# Mutational analysis of a nanobody against a Peptoniphilus HicB antitoxin

The target is a HicB family antitoxin from a type II toxin-antitoxin system of Peptoniphilus. Its binding site combines a helical face with neighbouring strands and loops.

Target sequence: MKLLIREGVVGSLKFSTVDKVFYGKIQGVKGVFSYHGETENEAIEAFRTSVSDYKDYCLSRQIKPMDIAVLNV

Starting nanobody (VHH) sequence: QVQLVETGGGLVQPGGSLRLSCTASGFSFVIFRVTWYRQAPGKQRELVAVINYSSSKINYTDSVRGRFTISRDNTKNMVYLQMNSLKPEDTAVYYCNVNNGRSWGQGTQVTVSS

Predicted structure:
Amino acid sequence: MKLLIREGVVGSLKFSTVDKVFYGKIQGVKGVFSYHGETENEAIEAFRTSVSDYKDYCLSRQIKPMDIAVLNV
Amino acid sequence: QVQLVETGGGLVQPGGSLRLSCTASGFSFVIFRVTWYRQAPGKQRELVAVINYSSSKINYTDSVRGRFTISRDNTKNMVYLQMNSLKPEDTAVYYCNVNNGRSWGQGTQVTVSS
Repeated sequence: MKLLIREGVVGSLKFSTVDKVFYGKIQGVKGVFSYHGETENEAIEAFRTSVSDYKDYCLSRQIKPMDIAVLNV
Repeated sequence: QVQLVETGGGLVQPGGSLRLSCTASGFSFVIFRVTWYRQAPGKQRELVAVINYSSSKINYTDSVRGRFTISRDNTKNMVYLQMNSLKPEDTAVYYCNVNNGRSWGQGTQVTVSS
């Protein structure tokens, strides 16, 4: 399993042998922000779109989005 | 997984209008980015319109721009496609799906014929 990071947001990346797709979801957030692709690059692009959707949702609900760069004290 | 349900299809004459609706079957899921697709018999499924959660990013395929309007009501967890000035080439089964959704609903048939 790989981890993807974009703009402080972390997502998983796996391959399904049953569905023959790469897939994942944004980690550590409320709600389901999933993505997939037939190639690894397609799934990574879908992850980037999901990060945009997650942040759009956060802004609309006045929720501070996850930022892994600011989690440590 | 979220599966969306499409309604509002029907038979109309050229130049007519229809409004399609899209809602989630799961009550715990927020619908984020939603895309309308259509598939005519023997054709590949094609993108029609897309909307993000806040409605700040909306886009259309060129063949429907100016005739179709995508919108949403987040308090009802609903997304709509208003289709005006319908043409025979708009005849298809219409589907809505979430960003990279892996499940498709039954769709709703739109038929435009004289």

All structures and binding effects described here are computed predictions rather than measurements. Numbering is sequential along each chain and follows no antibody scheme. Mutations always refer to the binder, and each mutant is built from and compared with the reference, the best design so far.

(1) p.Phe32Ala shortens a CDR1 residue that rests against target Phe33 and Tyr57. Predicted affinity is greatly improved. Ala32 keeps the Phe33 contact, binder Val30 now reaches that ring too, and binder Asn99 exchanges its hydrogen bond to target Ser50 for one to the Val32 backbone. Removing bulk probably lets the loops settle more closely. The mutant becomes the reference.

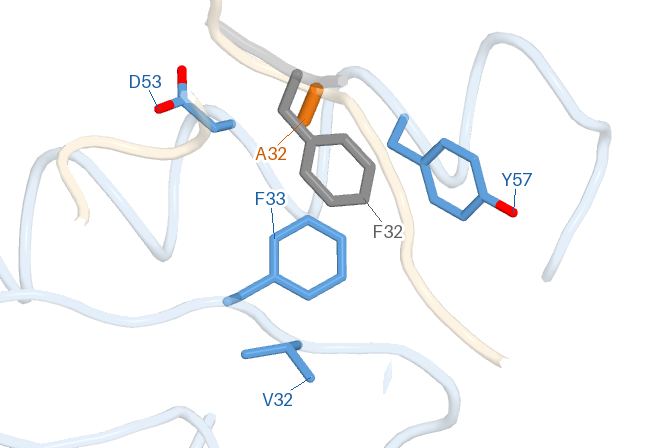
p.Phe32Ala near target Val32, Phe33, Asp53 and Tyr57, with the old side chain gray, the new one orange and target residues blue. Only one of the repeated predictions is pictured each time, with dashes for its possible hydrogen bonds; some don't hold up in repeat predictions, and the text doesn't count them.

(2) p.Ser28Asn and p.Asn52Lys alter residues that graze target Gly31 and Val32, and Asp56, respectively. The mutant is predicted to be a poorer binder than the reference and is dropped. Asn28 stays peripheral, while Lys52 gains a hydrogen bond to target Ser52 and a salt bridge to Asp53. These added contacts do not explain the decline.

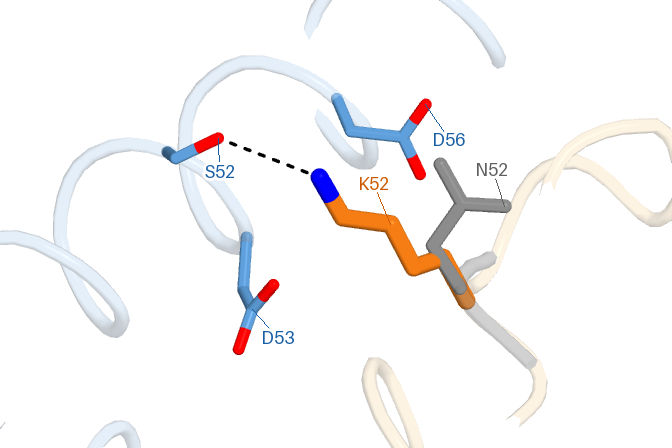
p.Asn52Lys with target Ser52, Asp53 and Asp56.

(3) p.Asn100Gln and p.Gly101Thr lie in CDR3, where Asn100 hydrogen-bonds through its backbone to target His36 and Gly101 brushes the same residue. Modelled target engagement is much improved. Gln100 keeps that bond, adds one to the target Ala46 backbone and packs against Thr49, probably because of its longer reach. Thr101 remains marginal, and binder Asn99 gains a backbone hydrogen bond to target Ser34. This mutant cannot apportion the gain between the mutations, and both are carried forward.

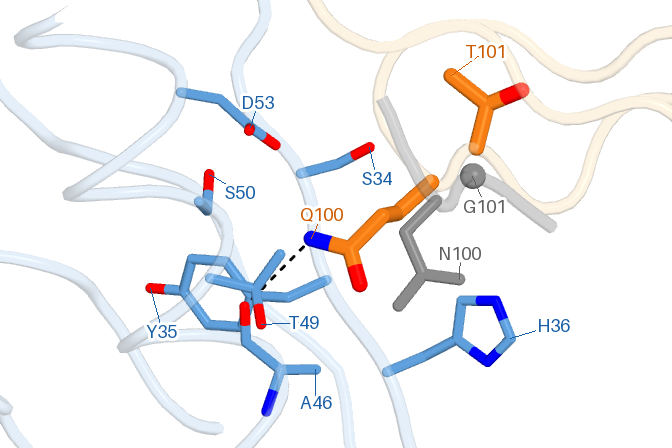
p.Asn100Gln and p.Gly101Thr with target Ser34, His36, Ala46 and Thr49.

(4) p.Tyr53Asn replaces a CDR2 residue that lies against target Tyr57, Ser60 and Arg61 and bonds through its backbone to Asp56. The mutant is expected to grip the target far more loosely and is discarded. No reliable binding pose emerges, suggesting that a short amide cannot replace the broad ring on this helix.

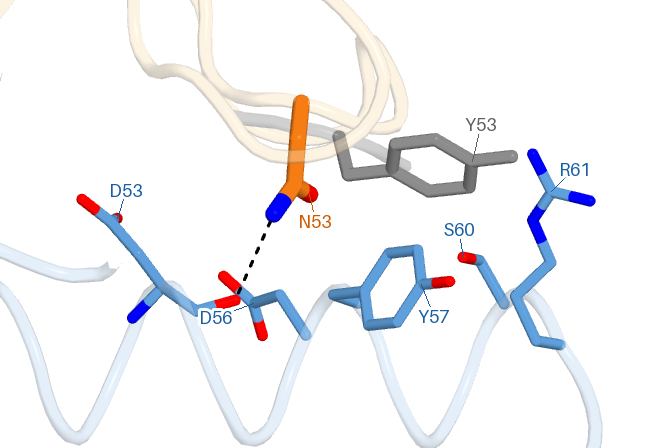
p.Tyr53Asn with target Asp56, Tyr57, Ser60 and Arg61.

(5) p.Phe29Glu and p.Ile31Val change CDR1 residues that have no consistent target contact in the reference. Once they are made, the predicted interaction is strengthened. Neither new residue engages the target consistently, so direct contacts offer no explanation. Both mutations enter the reference.

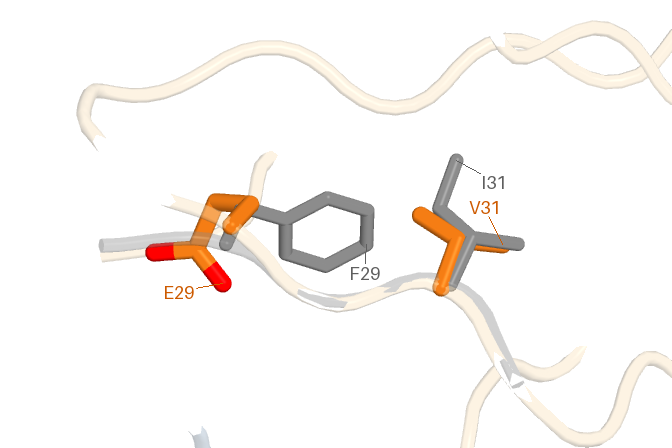
p.Phe29Glu and p.Ile31Val, with no target residue close enough to be drawn.

(6) p.Tyr53Gly removes the side chain that covers target Tyr57, Ser60 and Arg61. It makes computed binding much weaker and is not kept. The binder can no longer be placed with confidence. Glycine could still offer the backbone bond to target Asp56, so lost packing and added flexibility are the likelier causes.

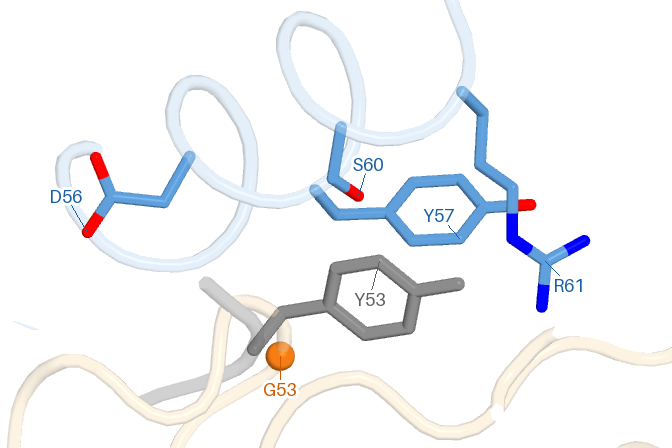
p.Tyr53Gly with target Asp56, Tyr57, Ser60 and Arg61.

(7) p.Tyr53Lys substitutes a long, charged chain for the same helix-packing ring. Predicted affinity is severely compromised, and the reference stands. The model finds no dependable pose. Length apparently cannot replace a flat aromatic surface, and target Arg61 may repel the charge.

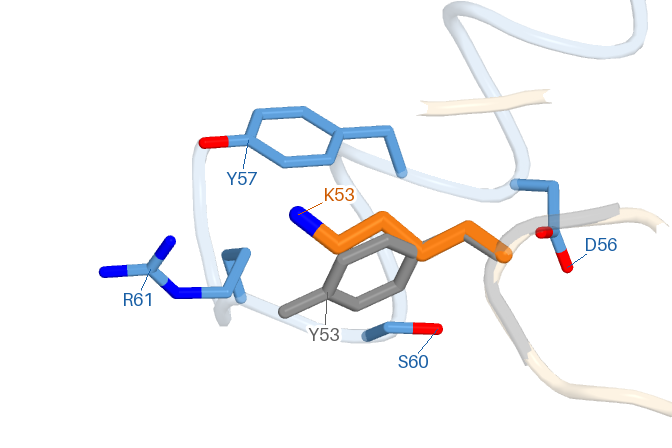
p.Tyr53Lys laid onto the reference pose, with target Asp56, Tyr57, Ser60 and Arg61.

(8) p.Ala32Asp introduces a carboxylate where alanine touches target Phe33. The mutant is predicted to be a far poorer binder, so Ala32 stays. Its bound arrangement is uncertain, but burying a charge beside aromatic rings and near target Asp53 is probably costly. Together with mutant 1, this suggests a need for a small, nonpolar residue.

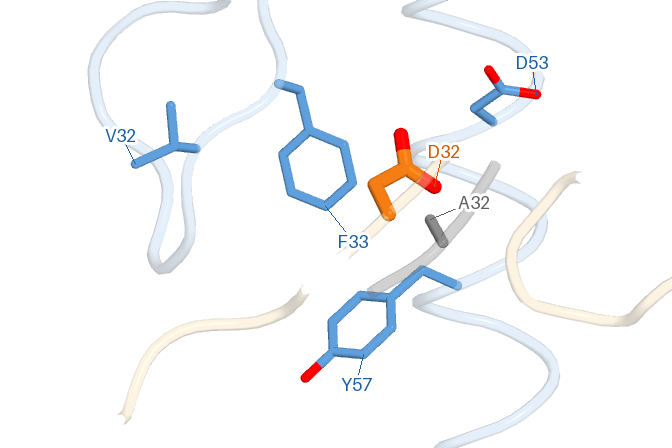
p.Ala32Asp with target Val32, Phe33, Asp53 and Tyr57.

(9) p.Val30Tyr and p.Arg33His affect two CDR1 contacts: Val30 lies against target Gly31, Phe33 and Tyr57, while Arg33 touches Thr49 and forms a salt bridge with Asp53. Modelled engagement is sharply reduced, and neither mutation is kept. No convincing pose is found. Tyrosine may crowd the aromatic patch, and the shorter, mostly neutral histidine may forfeit the salt bridge, but the effects cannot be separated.

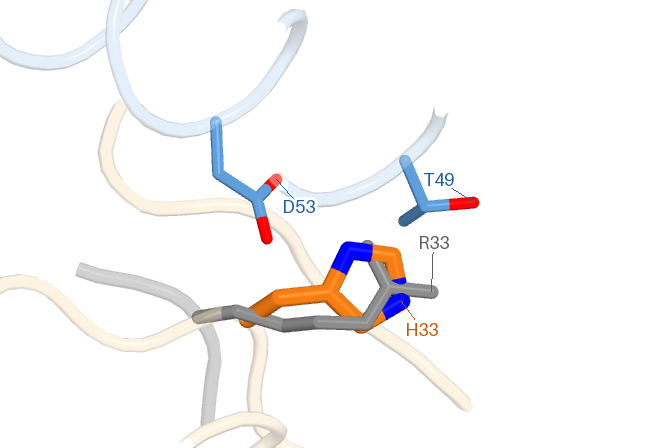
p.Arg33His with target Thr49 and Asp53.

(10) p.Gln100Asn restores the starting residue where glutamine contacts target His36, Ala46 and Thr49. The expected grip is far looser, so Gln100 is retained. Asn100 makes only a backbone hydrogen bond to target Ser34, and binder Arg33 and Arg102 lose their packing on target Thr49 and Tyr23, respectively. Because Thr101 remains, this mutant isolates the value of glutamine, whose extra methylene probably lets it span from strand to helix.

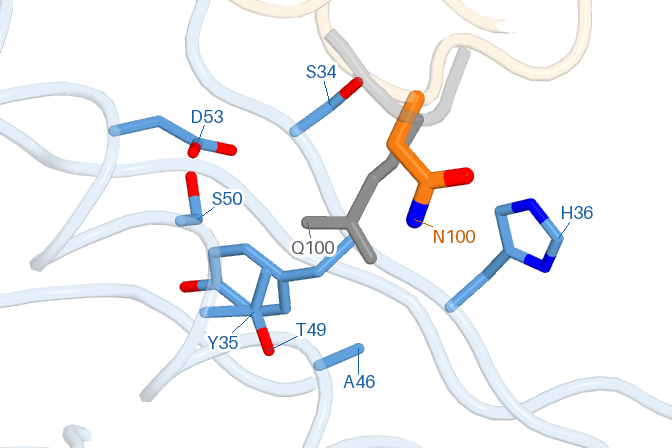
p.Gln100Asn with target Ser34, His36, Ala46 and Thr49.

(11) p.Tyr53Phe and p.Ser54Gly remove hydroxyls from the helix-packing tyrosine and from a serine that bonds to target Asp56 through both backbone and side chain. The predicted interaction is badly undermined, and the pair is dropped. Phe53 has no stable contact, and Gly54 only skims the helix. Binder Asn52 and Gln100 gain hydrogen bonds to target Asp53 and Ser50, respectively, while binder Arg33 leaves Thr49. Either missing hydroxyl, or a more flexible loop, could be responsible.

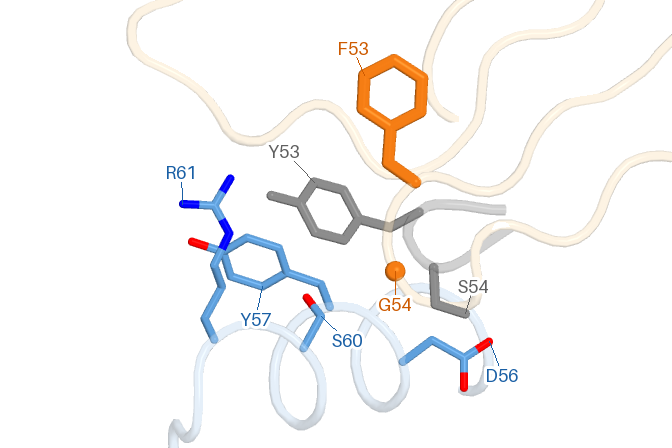
p.Tyr53Phe and p.Ser54Gly with target Asp56, Tyr57, Ser60 and Arg61.

(12) p.Asn99Tyr and p.Arg102His alter CDR3. Asn99 hydrogen-bonds to target Val32 and Ser34, while Arg102 forms a salt bridge with Asp19 and lies across Val21, Tyr23 and His36. The pair makes computed binding much weaker and is discarded. Tyr99 touches target Thr49 instead, His102 scarcely reaches Asp19, and binder Gln100 loses Ala46 and Thr49. Both mutations plausibly loosen the loop's anchorage.

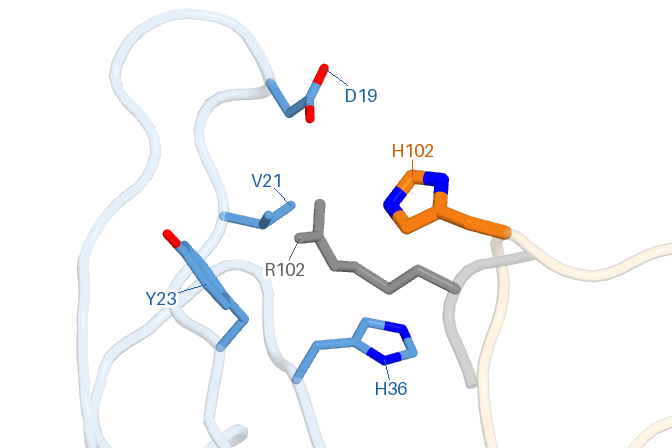
p.Arg102His with target Asp19, Val21, Tyr23 and His36.

(13) p.Asn52Ala and p.Ser54Asn replace a residue grazing target Asp53 and Asp56 and the serine bonded to Asp56. Predicted affinity is heavily compromised, and the reference is unchanged. Ala52 remains peripheral, and Asn54 keeps only the backbone bond. Binder Lys57 gains a salt bridge to target Asp56, and binder Gln100 a hydrogen bond to Ser50. Loss of the serine hydroxyl may outweigh these gains, although Ala52 could contribute.

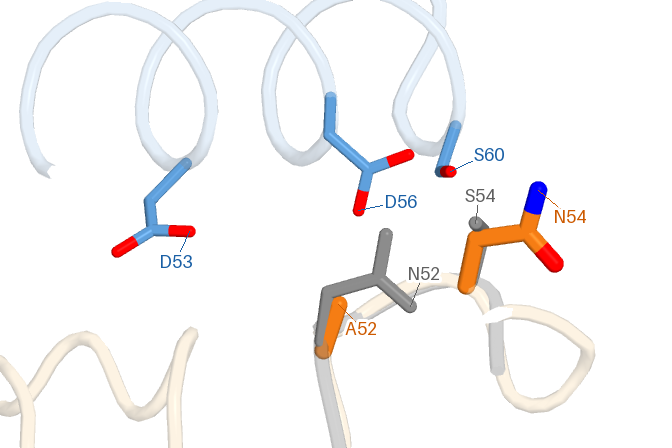
p.Asn52Ala and p.Ser54Asn with target Asp53, Asp56 and Ser60.

(14) p.Val30Ile enlarges the residue against target Gly31, Phe33 and Tyr57, and p.Asn52Ser shortens the one beside Asp53 and Asp56. The mutant is predicted to be a much poorer binder and is set aside. Ile30 disengages, and Ser52 stays marginal. Binder Val31 takes over the aromatic patch and Glu29 pairs with target Arg61, while binder Tyr53 loses Arg61 and Asn99 loses hydrogen bonds to the target Val32 and Ser34 backbones. CDR1 appears to shift, perhaps because isoleucine fits poorly.

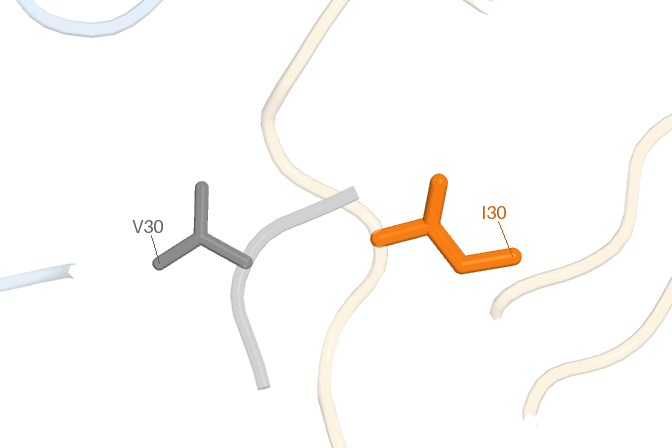
p.Val30Ile, with the reference binder laid onto the mutant pose and no target residue close enough to be drawn.

(15) p.Tyr53Leu and p.Ser54Ala put aliphatic side chains at the positions contacting target Asp56, Tyr57, Ser60 and Arg61. Modelled engagement is greatly reduced, and neither is retained. Leu53 makes no persistent contact, Ala54 touches Asp56 without hydrogen bonding, and binder Gln100 gains a bond to target Ser50. Hydrophobicity alone seems insufficient on this partly polar helix.

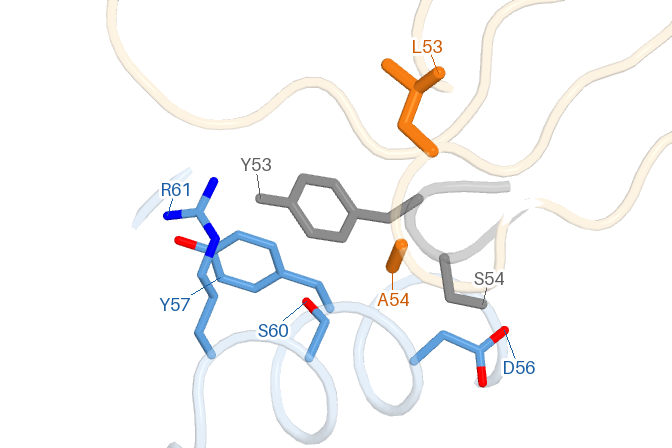
p.Tyr53Leu and p.Ser54Ala with target Asp56, Tyr57, Ser60 and Arg61.

(16) p.Ser54Lys and p.Thr101Ser change the serine bonded to target Asp56 and a threonine that brushes Ser34 and His36. The mutant is expected to hold the target far more loosely and is dropped. It yields no trustworthy pose. Despite its complementary charge, lysine may be too long to replace serine's close hydrogen bond, though an effect of Ser101 is not excluded.

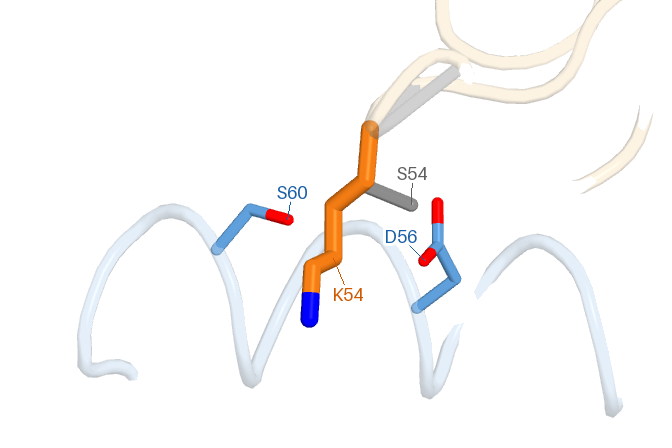
p.Ser54Lys laid onto the reference pose, with target Asp56 and Ser60.

The best design overall is mutant 5, which carries p.Phe29Glu, p.Ile31Val, p.Phe32Ala, p.Asn100Gln and p.Gly101Thr. It is predicted to bind far better than the starting nanobody, and its interface is modelled with confidence.

Final sequence: QVQLVETGGGLVQPGGSLRLSCTASGFSEVVARVTWYRQAPGKQRELVAVINYSSSKINYTDSVRGRFTISRDNTKNMVYLQMNSLKPEDTAVYYCNVNQTRSWGQGTQVTVSS

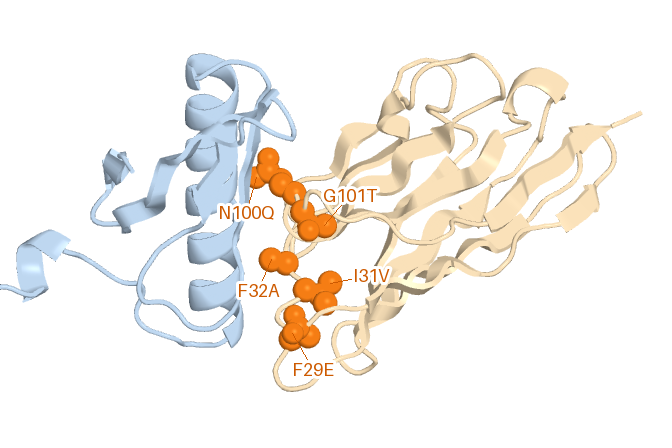
The final complex, with the target pale blue, the binder pale orange and side chains that differ from the start as orange spheres.

The predictions favor an interface shared among all three binder loops. In CDR1, compact, nonpolar Val30 and Ala32 suit the patch around target Phe33, and Arg33 supplies a positive charge for target Asp53. In CDR2, Tyr53 provides a broad ring against the helix and Ser54 a short hydrogen-bond donor for target Asp56. In CDR3, polar Asn99 bonds to target Val32 and Ser34, the long amide of Gln100 reaches target Ala46, and Arg102 combines packing with a salt bridge to target Asp19.

Single mutations support the preferences at binder positions 32, 53 and 100, whereas the others rest on paired mutations and contacts. The predictions disfavor bulk or negative charge at 32, replacement of Tyr53, shortening of Gln100, and giving up established packing or hydrogen bonds for a new salt bridge.